# Mutating an antibody Fv against U-scoloptoxin(16)-Er1a

This site on U-scoloptoxin(16)-Er1a, from the centipede Ethmostigmus rubripes, mixes exposed aromatic rings and prolines with charged side chains, many of them acidic. A binder has to cover the nonpolar patches while compensating any charge it pulls away from water. All structures and binding effects described here are computed, and none has been measured.

Target sequence: AEGVKKAGQHKDAELCLGSDGLGHRLDEFWYNDDMCQRFLCFKDDEGIMYEQIANCPIAIAEGDCTLKPGTKGHYPDCCPAVECPPEDQKKRKFKRKCFLVNILTTLLTKLVKNLKKNQQ

Starting Fv: VH: QVQLQQSGPRLVRPSQTLSLTCAISGDSITSTRYYWSWIRQSPSRGLEWLGRTKRSSSWKNDYAVSVKSRITVNPDTSRNQFTLQLNSVTPEDTALYYCARGDIFNAAIEIWGQGTLVTVSS VL: QSALTQPASVSGSPGQSITISCTGTSSELGPDAIVSWYQQHPDKAPKVLLYERMFRASGVSSRFSGSKSGNTASLTISGLQAEDQADYHCSSMPNTRTVVFGGGTKLTVL

The two are predicted to dock like this:
Amino acid sequence: AEGVKKAGQHKDAELCLGSDGLGHRLDEFWYNDDMCQRFLCFKDDEGIMYEQIANCPIAIAEGDCTLKPGTKGHYPDCCPAVECPPEDQKKRKFKRKCFLVNILTTLLTKLVKNLKKNQQ
Amino acid sequence: QVQLQQSGPRLVRPSQTLSLTCAISGDSITSTRYYWSWIRQSPSRGLEWLGRTKRSSSWKNDYAVSVKSRITVNPDTSRNQFTLQLNSVTPEDTALYYCARGDIFNAAIEIWGQGTLVTVSS
Amino acid sequence: QSALTQPASVSGSPGQSITISCTGTSSELGPDAIVSWYQQHPDKAPKVLLYERMFRASGVSSRFSGSKSGNTASLTISGLQAEDQADYHCSSMPNTRTVVFGGGTKLTVL
């Protein structure tokens, strides 16, 4: 995930004023390790400077997945990661769910059939 | 959607200039968010990045050190294409040449041309 | 000109996991390096698998994962399948002006 916004005006025309309030060279990366972000200033076709911000993907652990914290360091290593069971385990769970639905459907069909038979 | 179509000669003699063209469809070469790159591949060296151009307020070019003295990448906005010129070729420049589009922020090279096998031989 | 160091070949059986390493100098694979991984089947152009060391490109199976420790990046393929038989290339953009590829790894699925 990333954002692009106009950079601030820096007194040195060769530098980009980043959102951290500091001057940075165009086309060079810098980082905020507390927020796990990477930054890059670039110019558009008209010479206007922009700050591109790379953010960690939004990580939500659902189902059998767990949320794993990132390691110390620069983006992207510091991003949290979603760790999920192997894909074949997901297929086994899906097959189990389909099997249970089939069993329930069969039992319900037999039950309805038996109820109709008893109603004469 | 976005396609890169290559053209150019397949045989070049030593000491001459290798020239290849990459035509862009589905995107504009003046997009400020992409690198327009040349990469070659040979059995002995694998994939080898040669250089690229990027549009900002002006064109900015970056070249691999190994070819920097001989290479030029030229954008052509009127034809929506970019070219590779590699001067003073030797048989070591024989390779499969690709043009490619890379993302300037994350460096991913997602769009590749079809490749052009160029032989440098007497 | 040096390339990033990859093993020339690796092999594995269907269902196994394998890891392909990609090693360089600190100027090639240091902390700021943006690493990508590419899969290349015979007679085809490379296709991006991972970017930013570990993020999967659109449509890439979760069987592919990546990591980096120090100056070594790694691609791991779990649950090997026959279609994984291909060449694999790492690349690094250590700064915004330079790109370097690895020498490539031929993966054979036995």

Numbering runs sequentially along each chain and follows no antibody scheme. Binder residues are labelled VH or VL, and unlabelled residues belong to the target. Each mutant is compared with the parent, the best design up to that point.

## VL p.Ile34Asp

VL Ile34, in CDR-L1, rests against the target's Phe29. With aspartate there, predicted binding is much weaker, and the parent stays. The mutant cannot be placed reliably, but burying a carboxylate against a phenyl ring is a likely cost.

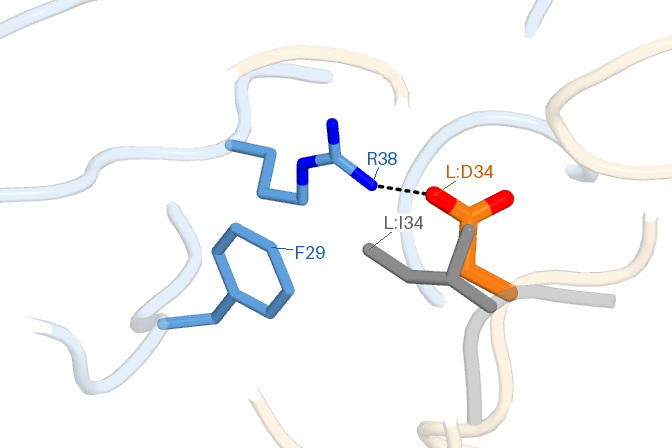
VL p.Ile34Asp near Phe29 and Arg38, with the old side chain gray, the new one orange and target residues blue. In every panel, a dashed line is a polar contact in that particular model; the text goes by what most predictions agree on, which may be fewer bonds.

## VL p.Phe55Val and p.Met93Ile

VL Phe55 in CDR-L2 covers Pro57 and Pro76, while VL Met93 in CDR-L3 touches Phe29. When both become beta-branched residues, the modelled interaction gets much weaker, and the pair is dropped. No dependable binding mode emerges. The shorter side chains may fail to reach these rings, though neither can be blamed individually.

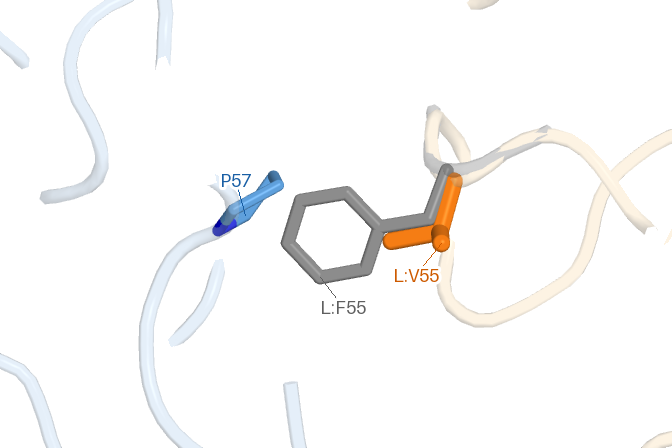
VL p.Phe55Val and Pro57, with the old binder laid onto the new pose.

## VH p.Lys54Arg and p.Arg55Tyr, VL p.Pro31Arg

In CDR-H2, VH Lys54 forms a salt bridge with Asp27, and VH Arg55 forms one with Asp45. VL Pro31 in CDR-L1 has no stable partner. Predicted binding is much stronger for this mutant, which becomes the parent.

The Fv shifts on the target. VH Arg54 keeps the Asp27 bridge, VH Tyr55 makes no lasting contact, and VL Arg31 lies against His74. Hydrogen bonds appear from VH Thr32 and VH Ser57 to Lys43, and from VL Asp32 to His74. This network may outweigh the lost salt bridge, but the comparison cannot divide the credit.

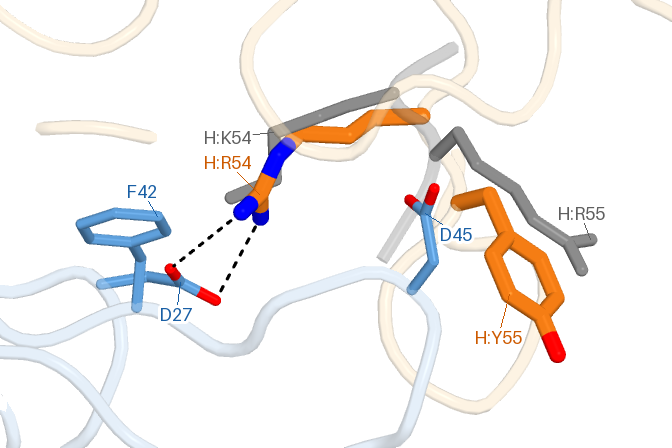
VH p.Lys54Arg and p.Arg55Tyr with Asp27, Phe42 and Asp45.

## VL p.Glu52Met, p.Met54Leu and p.Thr96His

In CDR-L2, VL Glu52 pairs with Arg38 and VL Met54 touches Pro76. VL Thr96 in CDR-L3 hydrogen-bonds to the Asp27 backbone and contacts Phe29. Together these mutations make predicted binding far weaker, so none is kept. The pose is too uncertain to assign contacts. Removing the countercharge for Arg38 and crowding the threonine's site are both plausible causes.

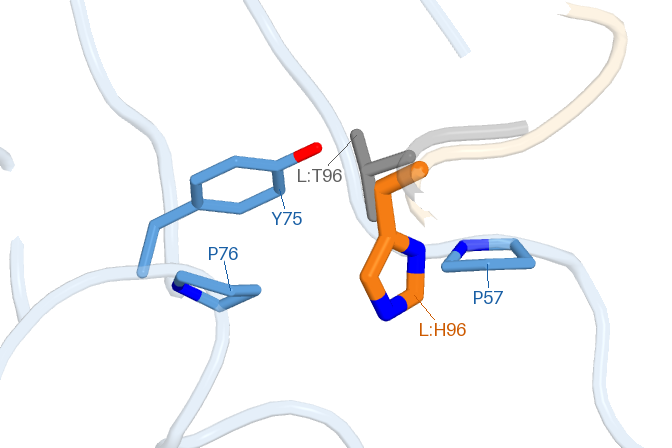
VL p.Thr96His with Pro57, Tyr75 and Pro76, the old binder superimposed on the new pose.

## VH p.Ser31Thr and p.Glu110Asp, VL p.Leu29Met

VH Ser31 in CDR-H1 only grazes Asp45, and neither VH Glu110 in CDR-H3 nor VL Leu29 in CDR-L1 consistently reaches the target. Predicted binding is essentially unchanged, and the parent stays. None of the new side chains holds a contact. Elsewhere, added packing around Asp45 may offset losses such as the contact between VH Phe105 and Leu40.

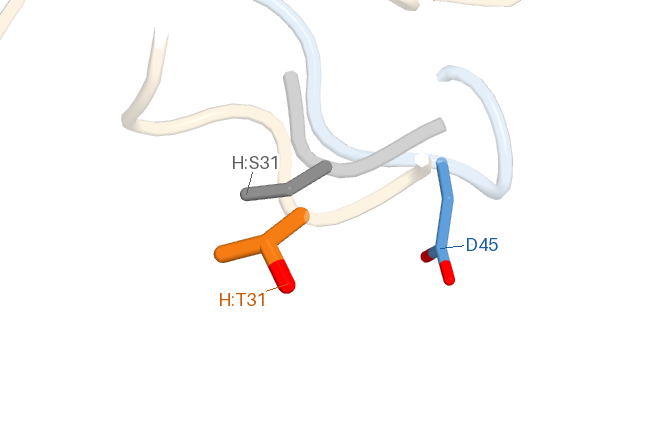
VH p.Ser31Thr beside Asp45.

## VH p.Ala107Met

VH Ala107 in CDR-H3 has no persistent target contact. The modelled interaction gets weaker with methionine, so alanine remains. VH Met107 reaches Phe29, but VL Met93 loses its hold on that ring. The two appear to compete for space, a reminder that a new contact can displace an existing one.

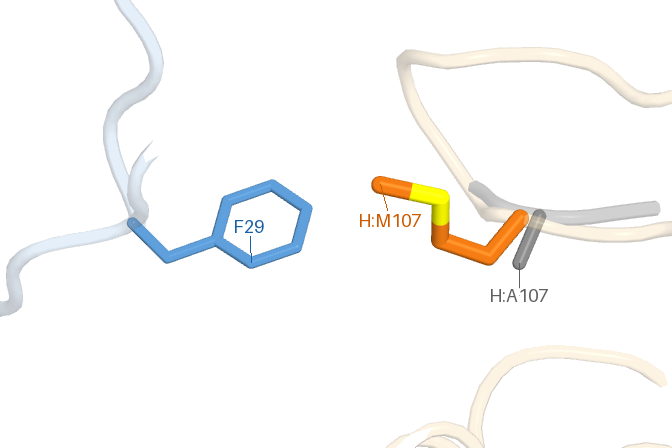
VH p.Ala107Met beside Phe29.

## VL p.Arg31Pro and p.Met54Arg

VL Arg31 lies against His74, and VL Met54 against Pro76. Predicted binding is much weaker with proline and arginine in their places, and the mutant is set aside.

In a shifted pose, VL Pro31 merely brushes Tyr31, while VL Arg54 hydrogen-bonds to the backbone of Pro76 and Cys79. Those bonds apparently fail to repay the lost packing, although the two mutations' effects are not separated.

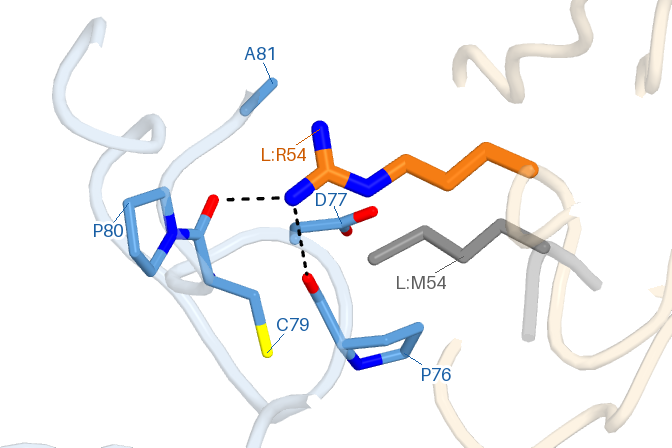
VL p.Met54Arg with Pro76, Asp77, Cys79, Pro80 and Ala81.

## VH p.Phe105Leu

VH Phe105 in CDR-H3 nestles among Leu40, Phe42 and Gln52, and its backbone hydrogen-bonds to Arg38. Leucine gives weaker predicted binding and is not kept. It preserves the backbone bond and the Gln52 contact, but trades Leu40 and Phe42 for Glu2 and Ala54. The bridge from VH Arg54 to Asp27 also disappears. The broad ring probably spans this hydrophobic strand surface better.

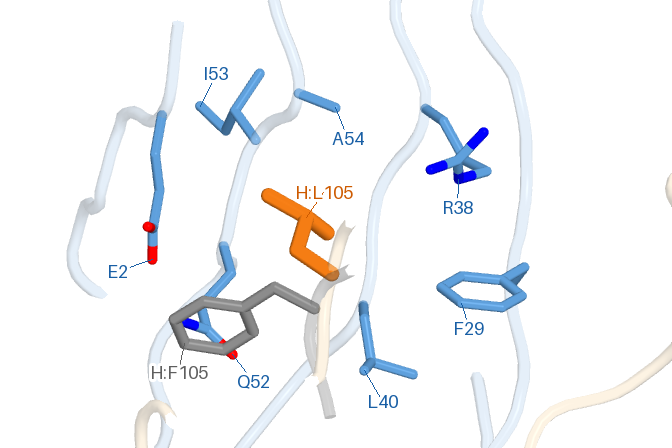
VH p.Phe105Leu with target residues including Glu2, Arg38, Leu40, Gln52 and Ala54.

## VH p.Thr32Ile

VH Thr32 in CDR-H1 touches Lys43 and Asp44 and hydrogen-bonds to the Lys43 backbone. With isoleucine the modelled interaction stays about level, and threonine is retained. VH Ile32 gives up the hydrogen bond and sits against Phe42 and Asp44, which suggests an even exchange of polar for nonpolar contact.

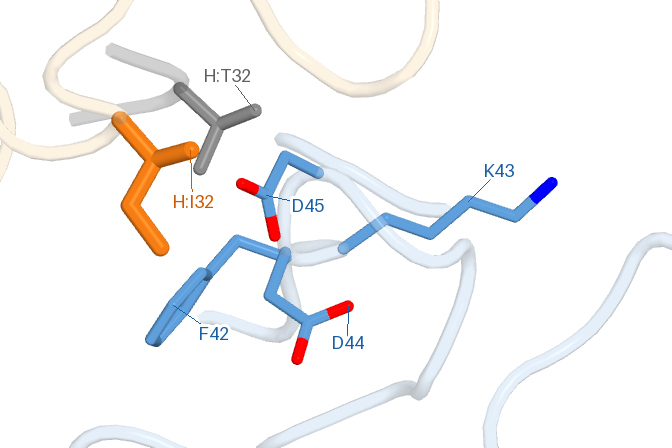
VH p.Thr32Ile with Phe42, Lys43, Asp44 and Asp45.

## VH p.Ser31Thr, VL p.Leu29Met

These two mutations return with VH Glu110 left intact. In the parent, VH Ser31 skims Asp45 and VL Leu29 has no regular partner. Predicted binding is slightly stronger, and both are carried forward.

Neither new side chain engages the target steadily. VH Thr32 and VH Tyr55 now meet Asp45, and VH Phe105 meets Val4, while VH Ser57 loses its bond to Lys43. The small gain may come indirectly from loop adjustment.

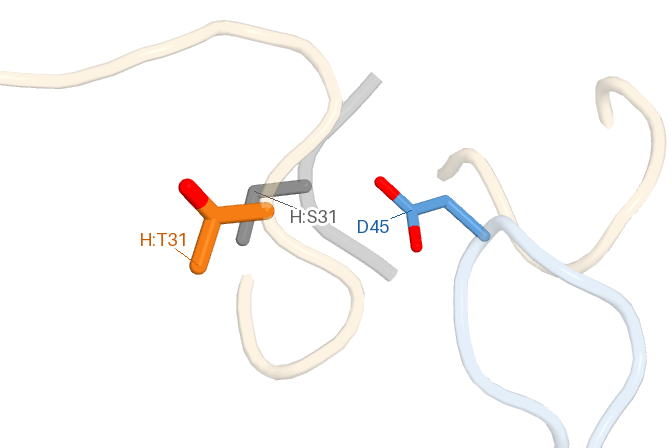
VH p.Ser31Thr near Asp45.

## VH p.Asn106Ser, VL p.Arg31Pro and p.Met54Arg

VH Asn106 in CDR-H3 lightly touches Glu2 and Arg38. VL Arg31 now has a salt bridge to Asp33 and a hydrogen bond to His74, and VL Met54 still meets Pro76. The modelled interaction gets far weaker, leaving the parent in place.

The Fv moves, VH Ser106 finds no stable partner, and VH Arg54 loses its Asp27 bridge. VL Pro31 again brushes Tyr31, and VL Arg54 again bonds to the target backbone. Since this VL pair fares similarly without the VH mutation, it is the likelier cause.

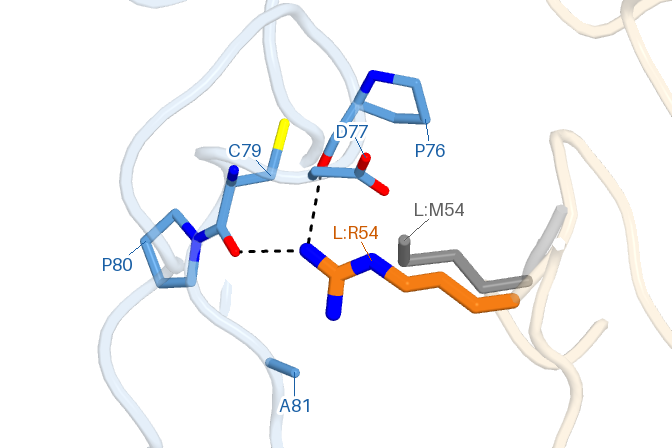
VL p.Met54Arg near Pro76, Asp77, Cys79, Pro80 and Ala81.

## VH p.Phe105Leu, VL p.Arg31Lys and p.Asp32Ser

VH Phe105 contacts Glu2, Val4, Leu40, Phe42 and Gln52. In CDR-L1, VL Arg31 holds Asp33 and His74, while VL Asp32 touches Tyr31 and hydrogen-bonds to His74. Predicted binding is much weaker, and the mutant is discarded.

The pose changes, and both new VL residues disengage. VH Leu105 keeps its backbone bond to Arg38 and lies against Gln52, Ile53 and Ala54. Losing the CDR-L1 network probably compounds the cost of leucine.

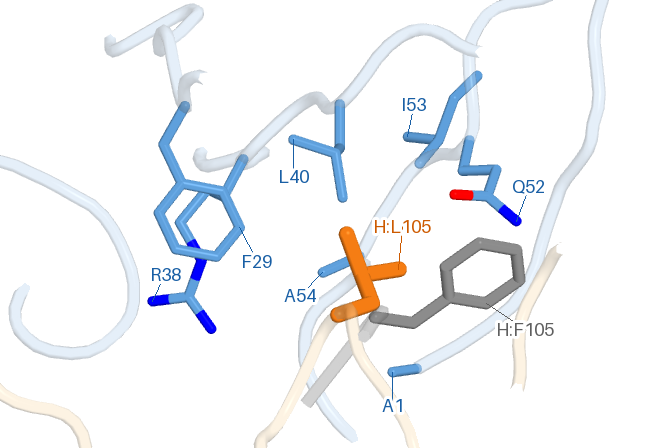
VH p.Phe105Leu with target residues including Arg38, Leu40, Gln52, Ile53 and Ala54.

## VH p.Thr32Tyr, VL p.Met93Trp and p.Thr96Tyr

Aromatic residues replace VH Thr32, beside Asp44 and Asp45, VL Met93, on Phe29, and VL Thr96, on Asp27 and Phe29. The modelled interaction gets much weaker, so the parent stands.

VH Tyr32 meets Phe42 and Asp44, but VL Trp93 has no lasting contact. VL Tyr96 adds Leu40 while losing the bond to the Asp27 backbone. The CDR-L3 rings may be too bulky for the space around Phe29.

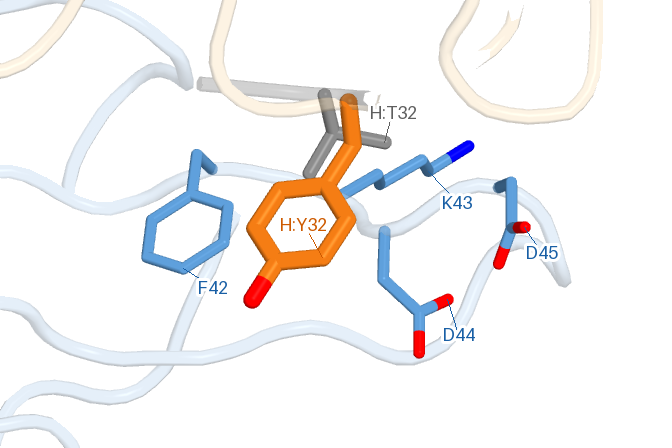
VH p.Thr32Tyr with Phe42, Lys43, Asp44 and Asp45.

## VL p.Arg31Leu

VL Arg31, partner to Asp33 and His74, is here changed alone. Predicted binding is weaker, and arginine stays. Leucine still rests on His74 but can form neither the salt bridge nor the hydrogen bond, implying that the guanidinium group contributes beyond simple packing.

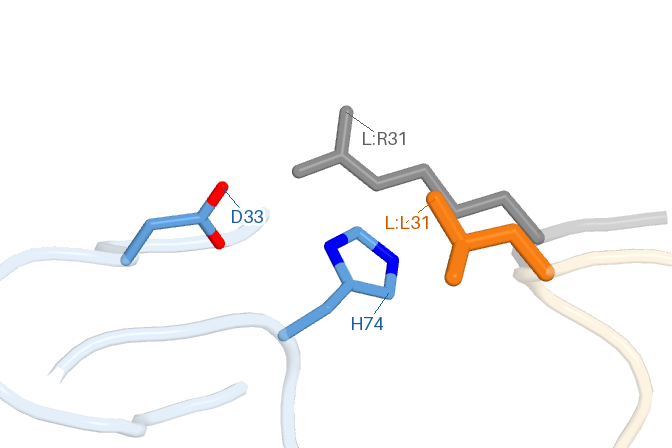
VL p.Arg31Leu with Asp33 and His74.

## VL p.Arg53Met

VL Arg53 in CDR-L2 lies along Pro76 and forms a salt bridge with Asp77. With methionine the modelled interaction gets stronger, and this mutant becomes the parent.

VL Met53 keeps only the Pro76 contact. New hydrogen bonds join VL Glu52 to Tyr75, the VL Arg31 backbone to His74, and the backbones of VH Ser57 and Asp44. Methionine may cover the proline at a lower desolvation cost, letting the rest of the interface settle.

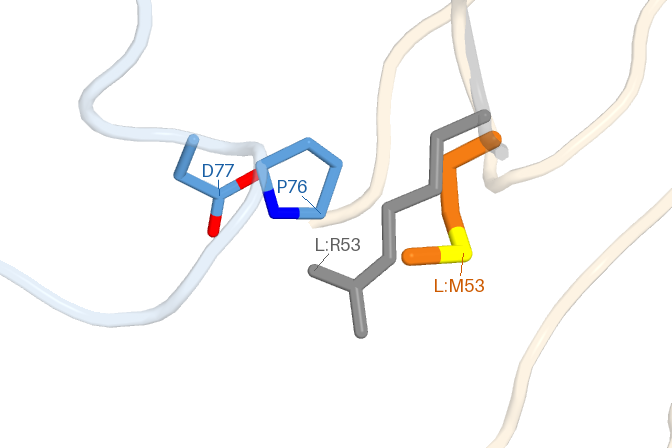
VL p.Arg53Met with Pro76 and Asp77.

## VH p.Thr32Phe, p.Tyr55Asp and p.Ile104His

VH Thr32 touches Asp44, VH Tyr55 touches Asp45, and VH Ile104 in CDR-H3 contacts Asp27 and Leu40. Predicted binding is about the same, and the mutations are not adopted.

VH Phe32 adds Phe42, and VH His104 hydrogen-bonds to Asp27. However, VH Asp55 brings a negative charge close to Asp45, and VH Phe105 loses Leu40. Gains and penalties may cancel.

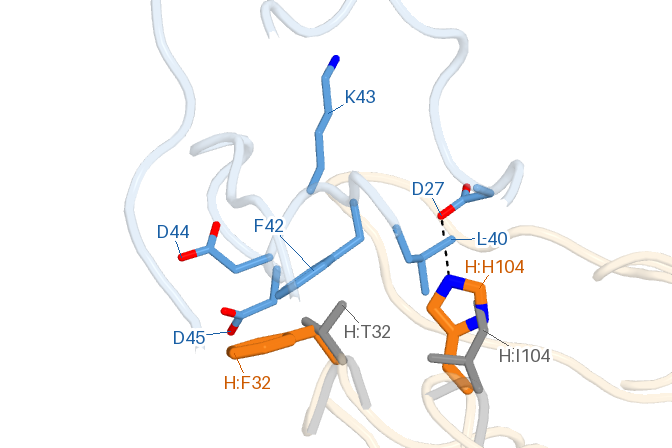
VH p.Thr32Phe and p.Ile104His with Asp27, Leu40, Phe42, Lys43, Asp44 and Asp45.

## VH p.Arg54Lys

VH Arg54, paired with Asp27, returns to its original lysine. The modelled interaction gets weaker, so arginine is retained. The salt bridge survives, but neighbouring CDR-H2 residues lose packing with Asp45 and bonds to the backbone of Lys43 and Asp44, even as VH Ser57 gains a bond to Lys43. With charge conserved, arginine's shape probably helps position the loop.

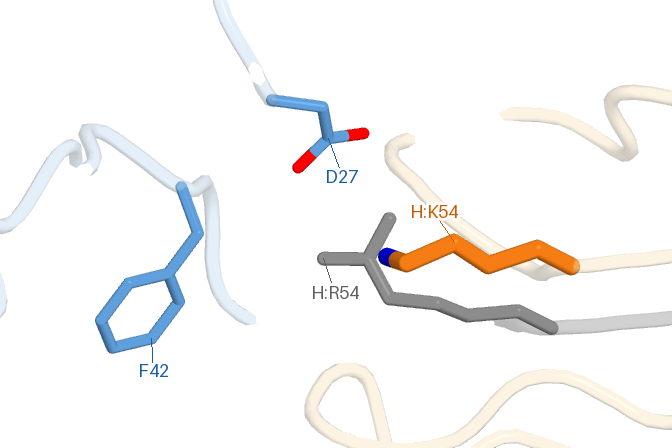
VH p.Arg54Lys with Asp27 and Phe42.

## The resulting Fv and what the target favors

The best design carries VH p.Ser31Thr, p.Lys54Arg and p.Arg55Tyr with VL p.Leu29Met, p.Pro31Arg and p.Arg53Met. Its predicted binding is much stronger than that of the starting Fv, and its interface is modelled with confidence.

Final Fv: VH: QVQLQQSGPRLVRPSQTLSLTCAISGDSITTTRYYWSWIRQSPSRGLEWLGRTRYSSSWKNDYAVSVKSRITVNPDTSRNQFTLQLNSVTPEDTALYYCARGDIFNAAIEIWGQGTLVTVSS VL: QSALTQPASVSGSPGQSITISCTGTSSEMGRDAIVSWYQQHPDKAPKVLLYEMMFRASGVSSRFSGSKSGNTASLTISGLQAEDQADYHCSSMPNTRTVVFGGGTKLTVL

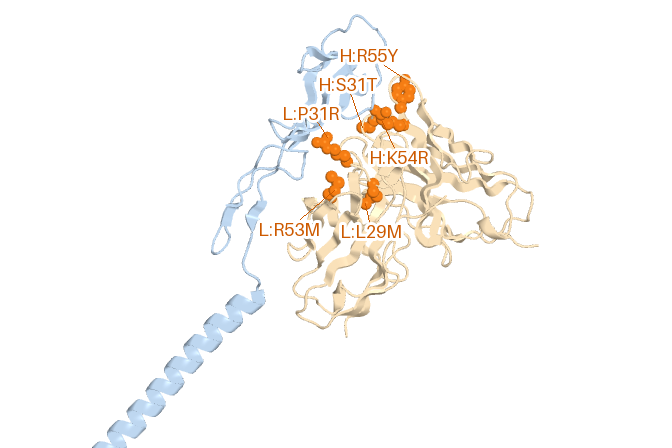
The whole final complex, with the target pale blue, the binder pale orange and side chains that differ from the start as orange spheres.

The predictions favor hydrophobic cover for the target's nonpolar patches. An aromatic ring at VH 105 spans Val4, Leu40 and Phe42. Moderately sized VL Ile34, VL Met93 and VL Thr96 surround Phe29, and uncharged VL Met53, VL Met54 and VL Phe55 enclose Pro76.

Around these patches, the models prefer arginine at VL 31 for Asp33 and His74, and at VH 54 for Asp27. VL Glu52 pairs with Arg38, although it is never changed alone. VH 32 appears to tolerate a larger nonpolar residue.

The predictions argue against a carboxylate or extra bulk beside Phe29, leucine in place of the VH 105 ring, and loss of the polar CDR-L1 contacts. Although the site is acidic, positive charge appears to help only where it fits, and at VL 53 a neutral side chain is favored over a salt bridge.